Engineer: The target is large ribosomal subunit protein uL14c from Psilotum nudum: MIQPQSYLKVTDNSGARKLMCIRILGTNNCKYANTGDTIIAVVKESVPNMPVKKSEIVRAVIVRTRKEMKRDNGIIIRFDDNAAVVINREGNLKGTRVHGPVDRELWKKNFTKIVSLAPEAF

The starting nanobody, numbered sequentially, is: QVQLVESGGGLVQVGGSLRLSCVVSGSIDDVYAEGWYRQAPGKRREMVADILSNGDTFYAGSVKGRFTISRDNAKKTSYLQMNNVKPEDTGVYYCRLLTDDLYWGQGTQVTVSS

Co-folded model of the target and the binder:
Amino acid sequence: MIQPQSYLKVTDNSGARKLMCIRILGTNNCKYANTGDTIIAVVKESVPNMPVKKSEIVRAVIVRTRKEMKRDNGIIIRFDDNAAVVINREGNLKGTRVHGPVDRELWKKNFTKIVSLAPEAF
Amino acid sequence: QVQLVESGGGLVQVGGSLRLSCVVSGSIDDVYAEGWYRQAPGKRREMVADILSNGDTFYAGSVKGRFTISRDNAKKTSYLQMNNVKPEDTGVYYCRLLTDDLYWGQGTQVTVSS
């Protein structure tokens, strides 16, 4: 379950490596975030000399979660970690590459750019 | 070490105004968000207003346009200005501080009378 204080890996090349969720956008404060949701997070770890810096407040889209999800065909999918990619206020990716698998459900939620940049979608 | 103390609660007439204050004391590093939450009798605690470290603010729909959150960094104090209060605004108001840890104040009662 992704909620405030949850940690997420960053799977893009924006320079952020680890995020802590501080707010979930587009929902009431009592809800959990899932794949395709946008969060506001603080950067807890970053790569030096990159655009995104430690302690910076960023927006991010969740691209995979550990929570089991039932697909339309009845198959249950879960990932080994919780991960996100960093976006700007306009919703555009800050990175140019996405590493590792993303949840295929992102395609249904109109995150076609994220899916196109990812090596795999499940 | 970190303590949050609310003040400014009390009785207020419908349509009136009240200003709540939350003073943060102790060693405070890396504050990410400050907020005000409220709990009416028999209800769950709900968000009223948040202010992020970058200055962005968020409000519950029921208070948007009537309440304003602000902060004074020099005084380590956040404020909730409550204008045009309604009976449904009655409850215990808690300030909340989000760092790497989550801190709550003790709460201050706001009662809106007709």
């Amino acid at each position: 379950m992704i909620q405030p204080q949850s940690y997420l890996k960053v799977t893009d090349n924006s320079g952020a490596r680890k995020l802590m969720c501080i707010r979930i956008l587009g929902t009431n404060n009592c809800k959990y975030a899932n794949t395709g949701d946008t969060i506001i997070a603080v950067v807890k770890e970053s790569v030096p000399n990159m655009p995104v810096k430690k302690s910076e407040i960023v927006r991010a889209v969740i691209v995979r979660t550990r929570k089991e999800m039932k697909r339309d065909n009845g198959i249950i999918i879960r990932f080994d970690d919780n991960a996100a990619v960093v976006i700007n206020r306009e919703g555009n990716l800050k990175g140019t590459r996405v590493h590792g698998p993303v949840d295929r459900e992102l395609w249904k939620k109109n995150f076609t750019k994220i899916v196109s940049l990812a090596p795999e979608a499940f | 070490q970190v303590q949050l103390v609310e003040s400014g609660g009390g009785l207020v007439q419908v349509g009136g105004s009240l200003r709540l204050s939350c003073v943060v004391s102790g060693s405070i590093d890396d504050v990410y968000a400050e907020g005000w939450y409220r709990q009416a009798p028999g209800k769950r605690r709900e968000m009223v207003a948040d202010i992020l470290s970058n200055g962005d603010t968020f409000y519950a729909g029921s208070v948007k346009g009537r309440f304003t959150i602000s902060r004074d960094n020099a005084k380590k104090t956040s404020y909730l200005q409550m204008n045009n209060v309604k009976p449904e605004d009655t409850g215990v108001y808690y300030c909340r501080l989000l760092t790497d840890d989550l801190y709550w104040g003790q709460g201050t009662q706001v009662t809106v009378s007709s």

Analyst: All structures and binding outcomes here are computed predictions, not measurements.

Engineer: Round one makes Y32→P, F58→Y, T99→L and D100→L in the binder. Y32 contacts target M20, I22, V42 and K44; F58 covers target R23, L25 and I40; T99 grazes target M20; D100 bonds with target Q5 and K44. Does predicted binding strengthen?

Analyst: No, it gets far weaker. No reliable pose emerges, perhaps because several contacts are disturbed together.

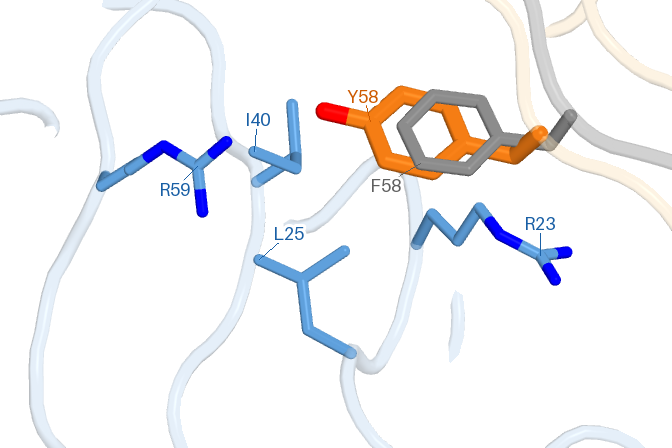
F58→Y beside target R23, L25 and I40, with the old side chain gray, the new orange and target residues blue. Here and below, any dashes link polar atoms that lie close in one sampled model; the text counts only contacts that most of the models share.

Engineer: F58→P replaces that same ring, and R96→S a residue brushing target P4. Where does this variant stand?

Analyst: Far behind the baseline in predicted binding. Its placement is uncertain; proline may both remove packing and distort the backbone.

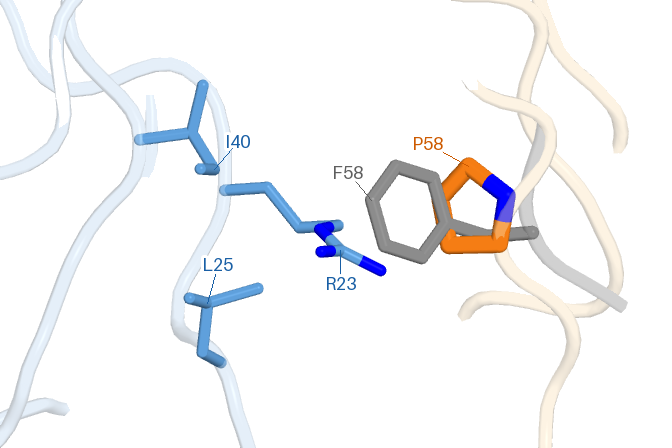
F58→P near target R23, L25 and I40.

Engineer: Next come F58→E, L98→E, D100→N and D101→S. L98 rests against target Q5 and I22, while D101 skims that glutamine. Is predicted binding worse?

Analyst: Yes, it is. E98 gains a salt bridge to target R23, but E58 loses most packing and N100 only hydrogen-bonds to target K44. The losses probably outweigh the gain.

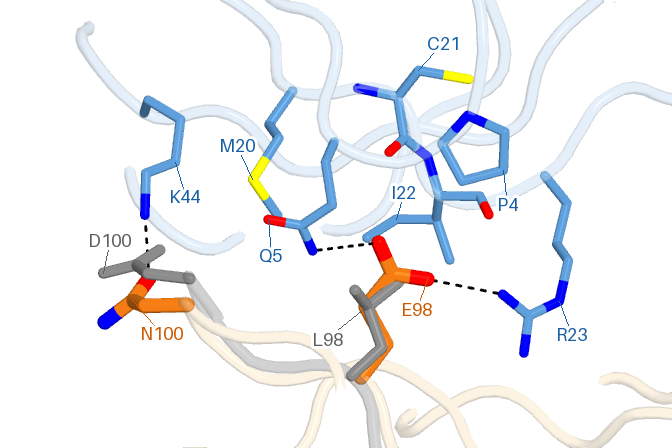
L98→E and D100→N with target Q5, I22, R23 and K44.

Engineer: D56 pairs with target R89, and L102 just reaches target Q5. Say whether D56→E with L102→M raises predicted binding.

Analyst: It does, and this becomes the baseline. E56 bridges target R59 and R89 and lies against the latter, while M102 packs against target Q5. Extra reach plausibly helps both, though their contributions aren't separable.

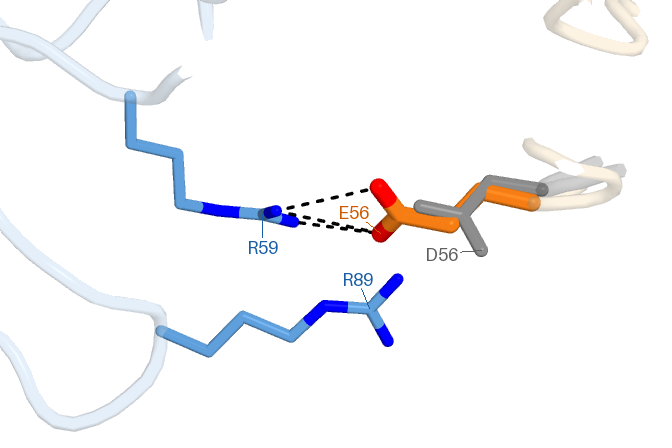
D56→E with target R59 and R89.

Engineer: D50 forms a salt bridge with target R23, and N54 leans on target I57. Do D50→M and N54→T strengthen the modelled hold?

Analyst: No, it weakens greatly. M50 touches target R23 but cannot balance its charge, a likely cost. T54 has no lasting contact, and binder L98 loses its packing against target Q5.

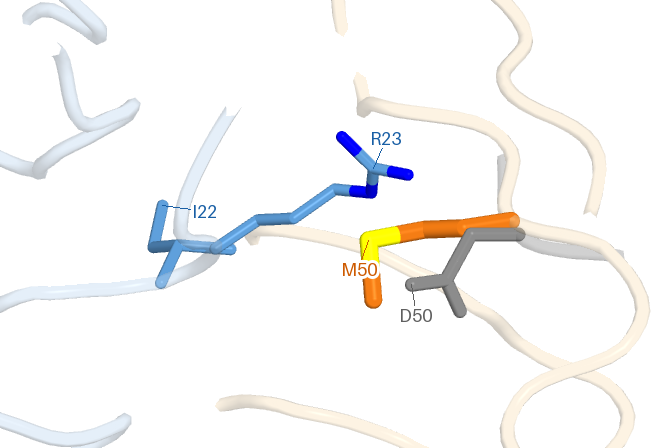
D50→M near target I22 and R23.

Engineer: Consider A33→L, T57→R, L98→I and T99→S. A33 and T57 lack steady contacts, L98 meets target Q5 and I22, and T99 grazes target M20. Where does this land?

Analyst: Ahead in predicted binding, so all four join the baseline. L33 and I98 both press on target I22, R57 makes no steady contact, and S99 still only grazes. Fuller hydrophobic coverage may explain it, but no mutation is isolated.

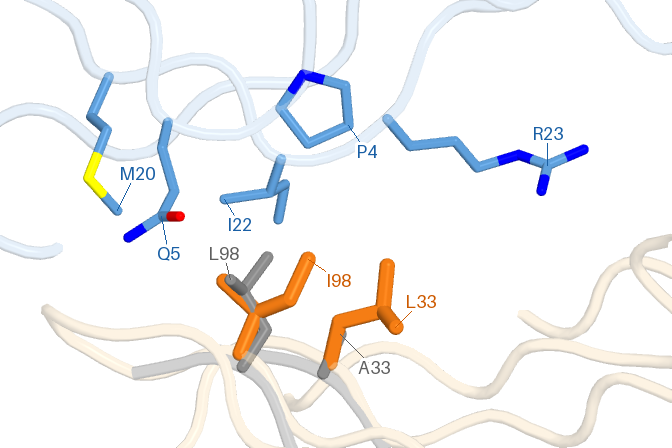
L98→I and A33→L around target Q5, M20 and I22.

Engineer: E34 has no stable target contact, and D101 brushes target Q5. Is binding worse after E34→M and D101→N?

Analyst: No, it's predicted to be about the same, and the baseline stays. Neither position changes its contacts, although binder D50 adds packing against target R23.

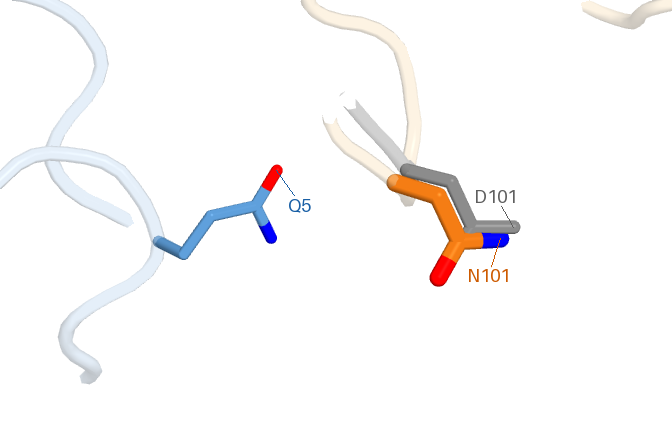
D101→N beside target Q5.

Engineer: Now D101→N accompanies D29→E, at another position without a steady partner. Say whether expected binding rises.

Analyst: It doesn't; it's flat. Both positions remain peripheral, which probably explains it, though binder E56 loses its packing against target R89.

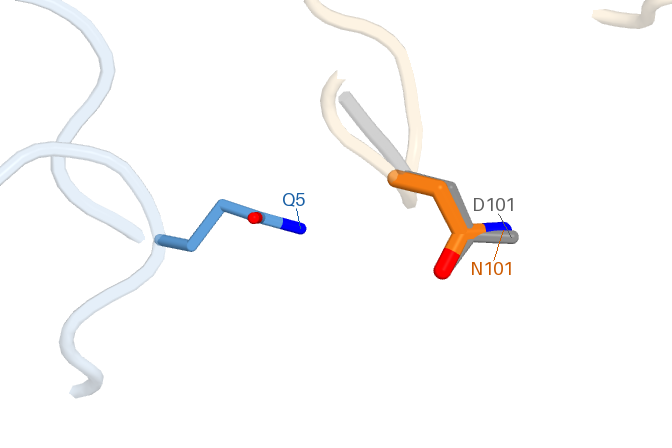
D101→N and target Q5.

Engineer: Take Y32→Q, L52→V, D101→L and M102→R. Y32 covers target M20, I22 and V42; L52 meets target I40; D101 skims target Q5; M102 rests on target P4 and Q5. Does the predicted grip tighten?

Analyst: No, it loosens sharply. V52 adds target I57, but Q32 loses target M20, I98 loses target I22, and R102 hardly touches its partners. Thinner hydrophobic packing is the likely cause.

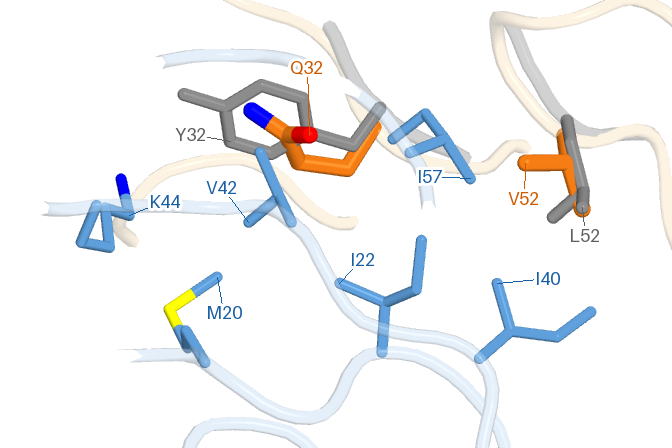
Y32→Q and L52→V among target M20, I22, I40, V42 and I57.

Engineer: Y32→N and F58→I replace the rings on the target's hydrophobic patch, S53→Y a residue grazing target I57, and D100→E the partner of target Q5 and K44. How does this compare?

Analyst: Its computed binding falls far behind the baseline. There is no trustworthy pose, so blaming the two lost rings is only an inference.

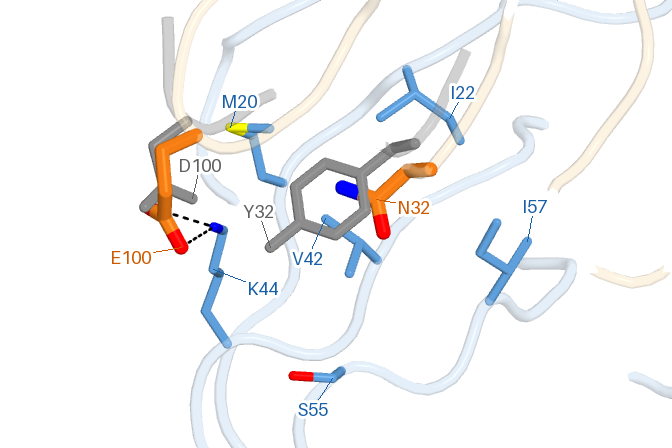
Y32→N and D100→E near target M20, I22, V42 and K44.

Engineer: V31 makes no lasting contact, and D101 still skims target Q5. Do V31→I and D101→N make a worse binder?

Analyst: No, predicted binding is level. Contacts are unchanged, and the repeated ties suggest the charge on binder D101 matters little.

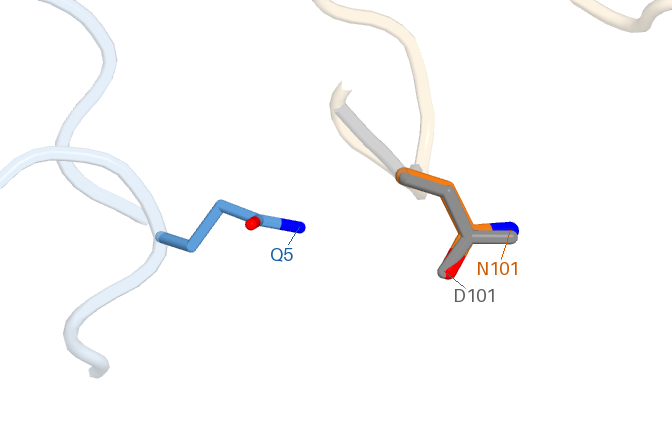
D101→N next to target Q5.

Engineer: E56 bridges target R59 and R89, while binder N54, R96 and S99 lightly touch target I57, P4 and M20, respectively. Say whether N54→V, E56→L, R96→Y and S99→W raise predicted binding.

Analyst: They don't; they lower it greatly. No dependable pose remains. Leucine cannot form the salt bridges, and the new rings may crowd the interface.

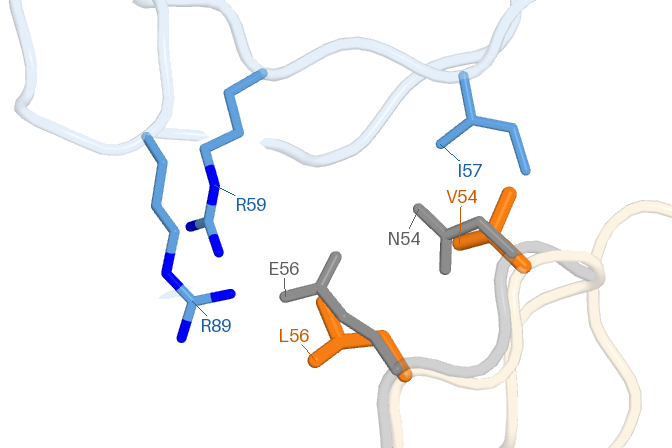
E56→L and N54→V with target I57, R59 and R89.

Engineer: Next are Y32→W, L33→I, D50→N and M102→L. Y32 and L33 share target I22, D50 pairs with target R23, and M102 covers target P4 and Q5. Is the modelled hold stronger?

Analyst: No, far weaker. The binder's placement is unresolved. Neutralizing D50 could be costly, as could reshaping side chains that already fit.

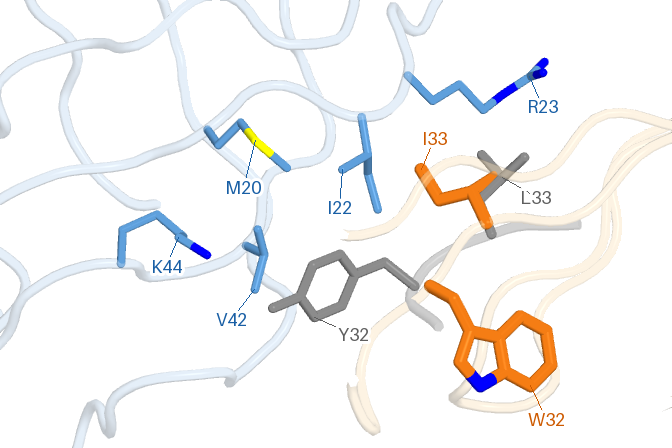
Y32→W and L33→I, overlaid on the baseline pose, near target M20, I22, R23 and V42.

Engineer: Where do L33→D, F58→D, D100→M and D101→Y leave the design? L33 and F58 cover target I22, R23, L25 and I40 between them, D100 bonds with target Q5 and K44, and D101 is marginal.

Analyst: Far behind the baseline in predicted binding, with no convincing pose. Burying acids against hydrophobic residues is probably unfavorable, and methionine cannot keep the salt bridge.

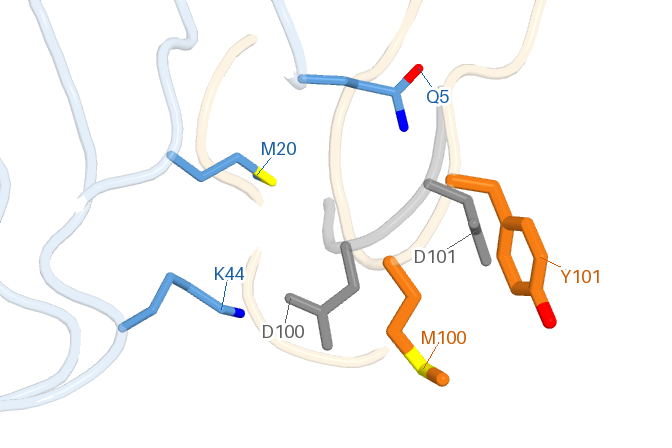
D100→M and D101→Y, superimposed on the baseline pose, with target Q5, M20 and K44.

Engineer: D30→S changes a residue grazing target S55, and F58→W enlarges the ring on target R23, L25 and I40. I98→L and S99→T restore the starting residues beside target I22 and M20. Is predicted binding worse?

Analyst: Yes, it drops. S30 loses a faint contact, but W58 and T99 keep the same partners and L98 regains target Q5. The contacts don't explain the decline.

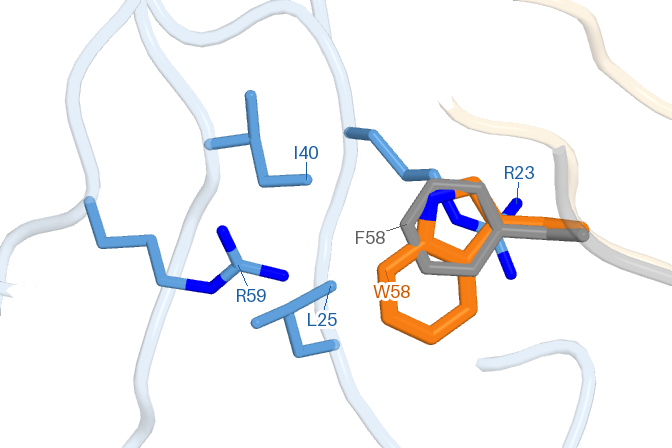
F58→W beside target R23, L25 and I40.

Engineer: E56 engages target R59 and R89, and R96 brushes target P4. Say whether E56→G with R96→G raises expected binding.

Analyst: It doesn't; it falls steeply. Neither glycine keeps a steady contact. The lost salt bridges are a likely cause, but every variant replacing binder R96 also fares badly, so it may matter too.

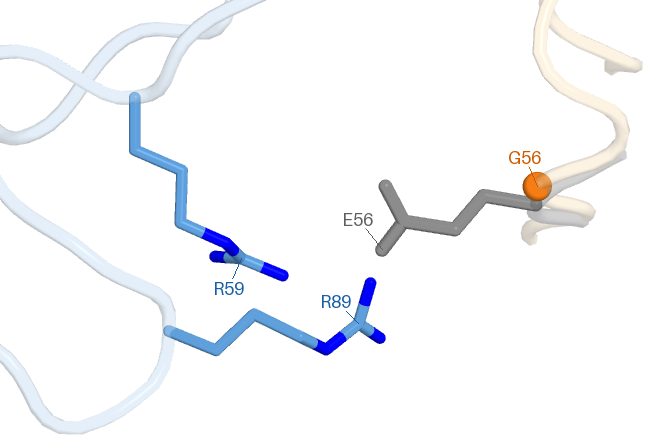
E56→G with target R59 and R89.

Engineer: Which design is best overall?

Analyst: The one carrying A33→L, D56→E, T57→R, L98→I, T99→S and L102→M. Its predicted binding is far better than the start's, with moderate confidence in the interface: QVQLVESGGGLVQVGGSLRLSCVVSGSIDDVYLEGWYRQAPGKRREMVADILSNGERFYAGSVKGRFTISRDNAKKTSYLQMNNVKPEDTGVYYCRLISDDMYWGQGTQVTVSS

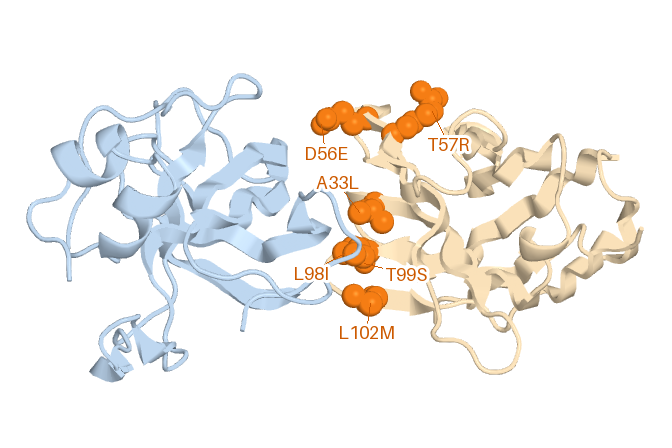
The final complex, with the target pale blue, the binder pale orange and side chains that differ from the start as orange spheres.

Engineer: What does this target want from a binder?

Analyst: The predictions favor hydrophobic cover over its strands, with acids meeting the nearby positive charges. Binder Y32 covers target M20, I22 and V42, and aliphatic L33 and I98 add packing around that isoleucine. Binder F58 lies across target R23, L25 and I40, with binder L52 sharing the last. Flexible binder M102 reaches target P4 and Q5.

For charge pairing, they favor binder D50 opposite target R23, D100 opposite target K44, and the longer glutamate at 56 to span target R59 and R89. Binder positions 29, 31, 34 and 101 tolerate certain substitutions without predicted gain.

They disfavor removing the three paired acids, putting acids on the hydrophobic patch, and replacing binder Y32 or F58, even with other aromatics. Because the mutations come in groups, each of these preferences remains an inference.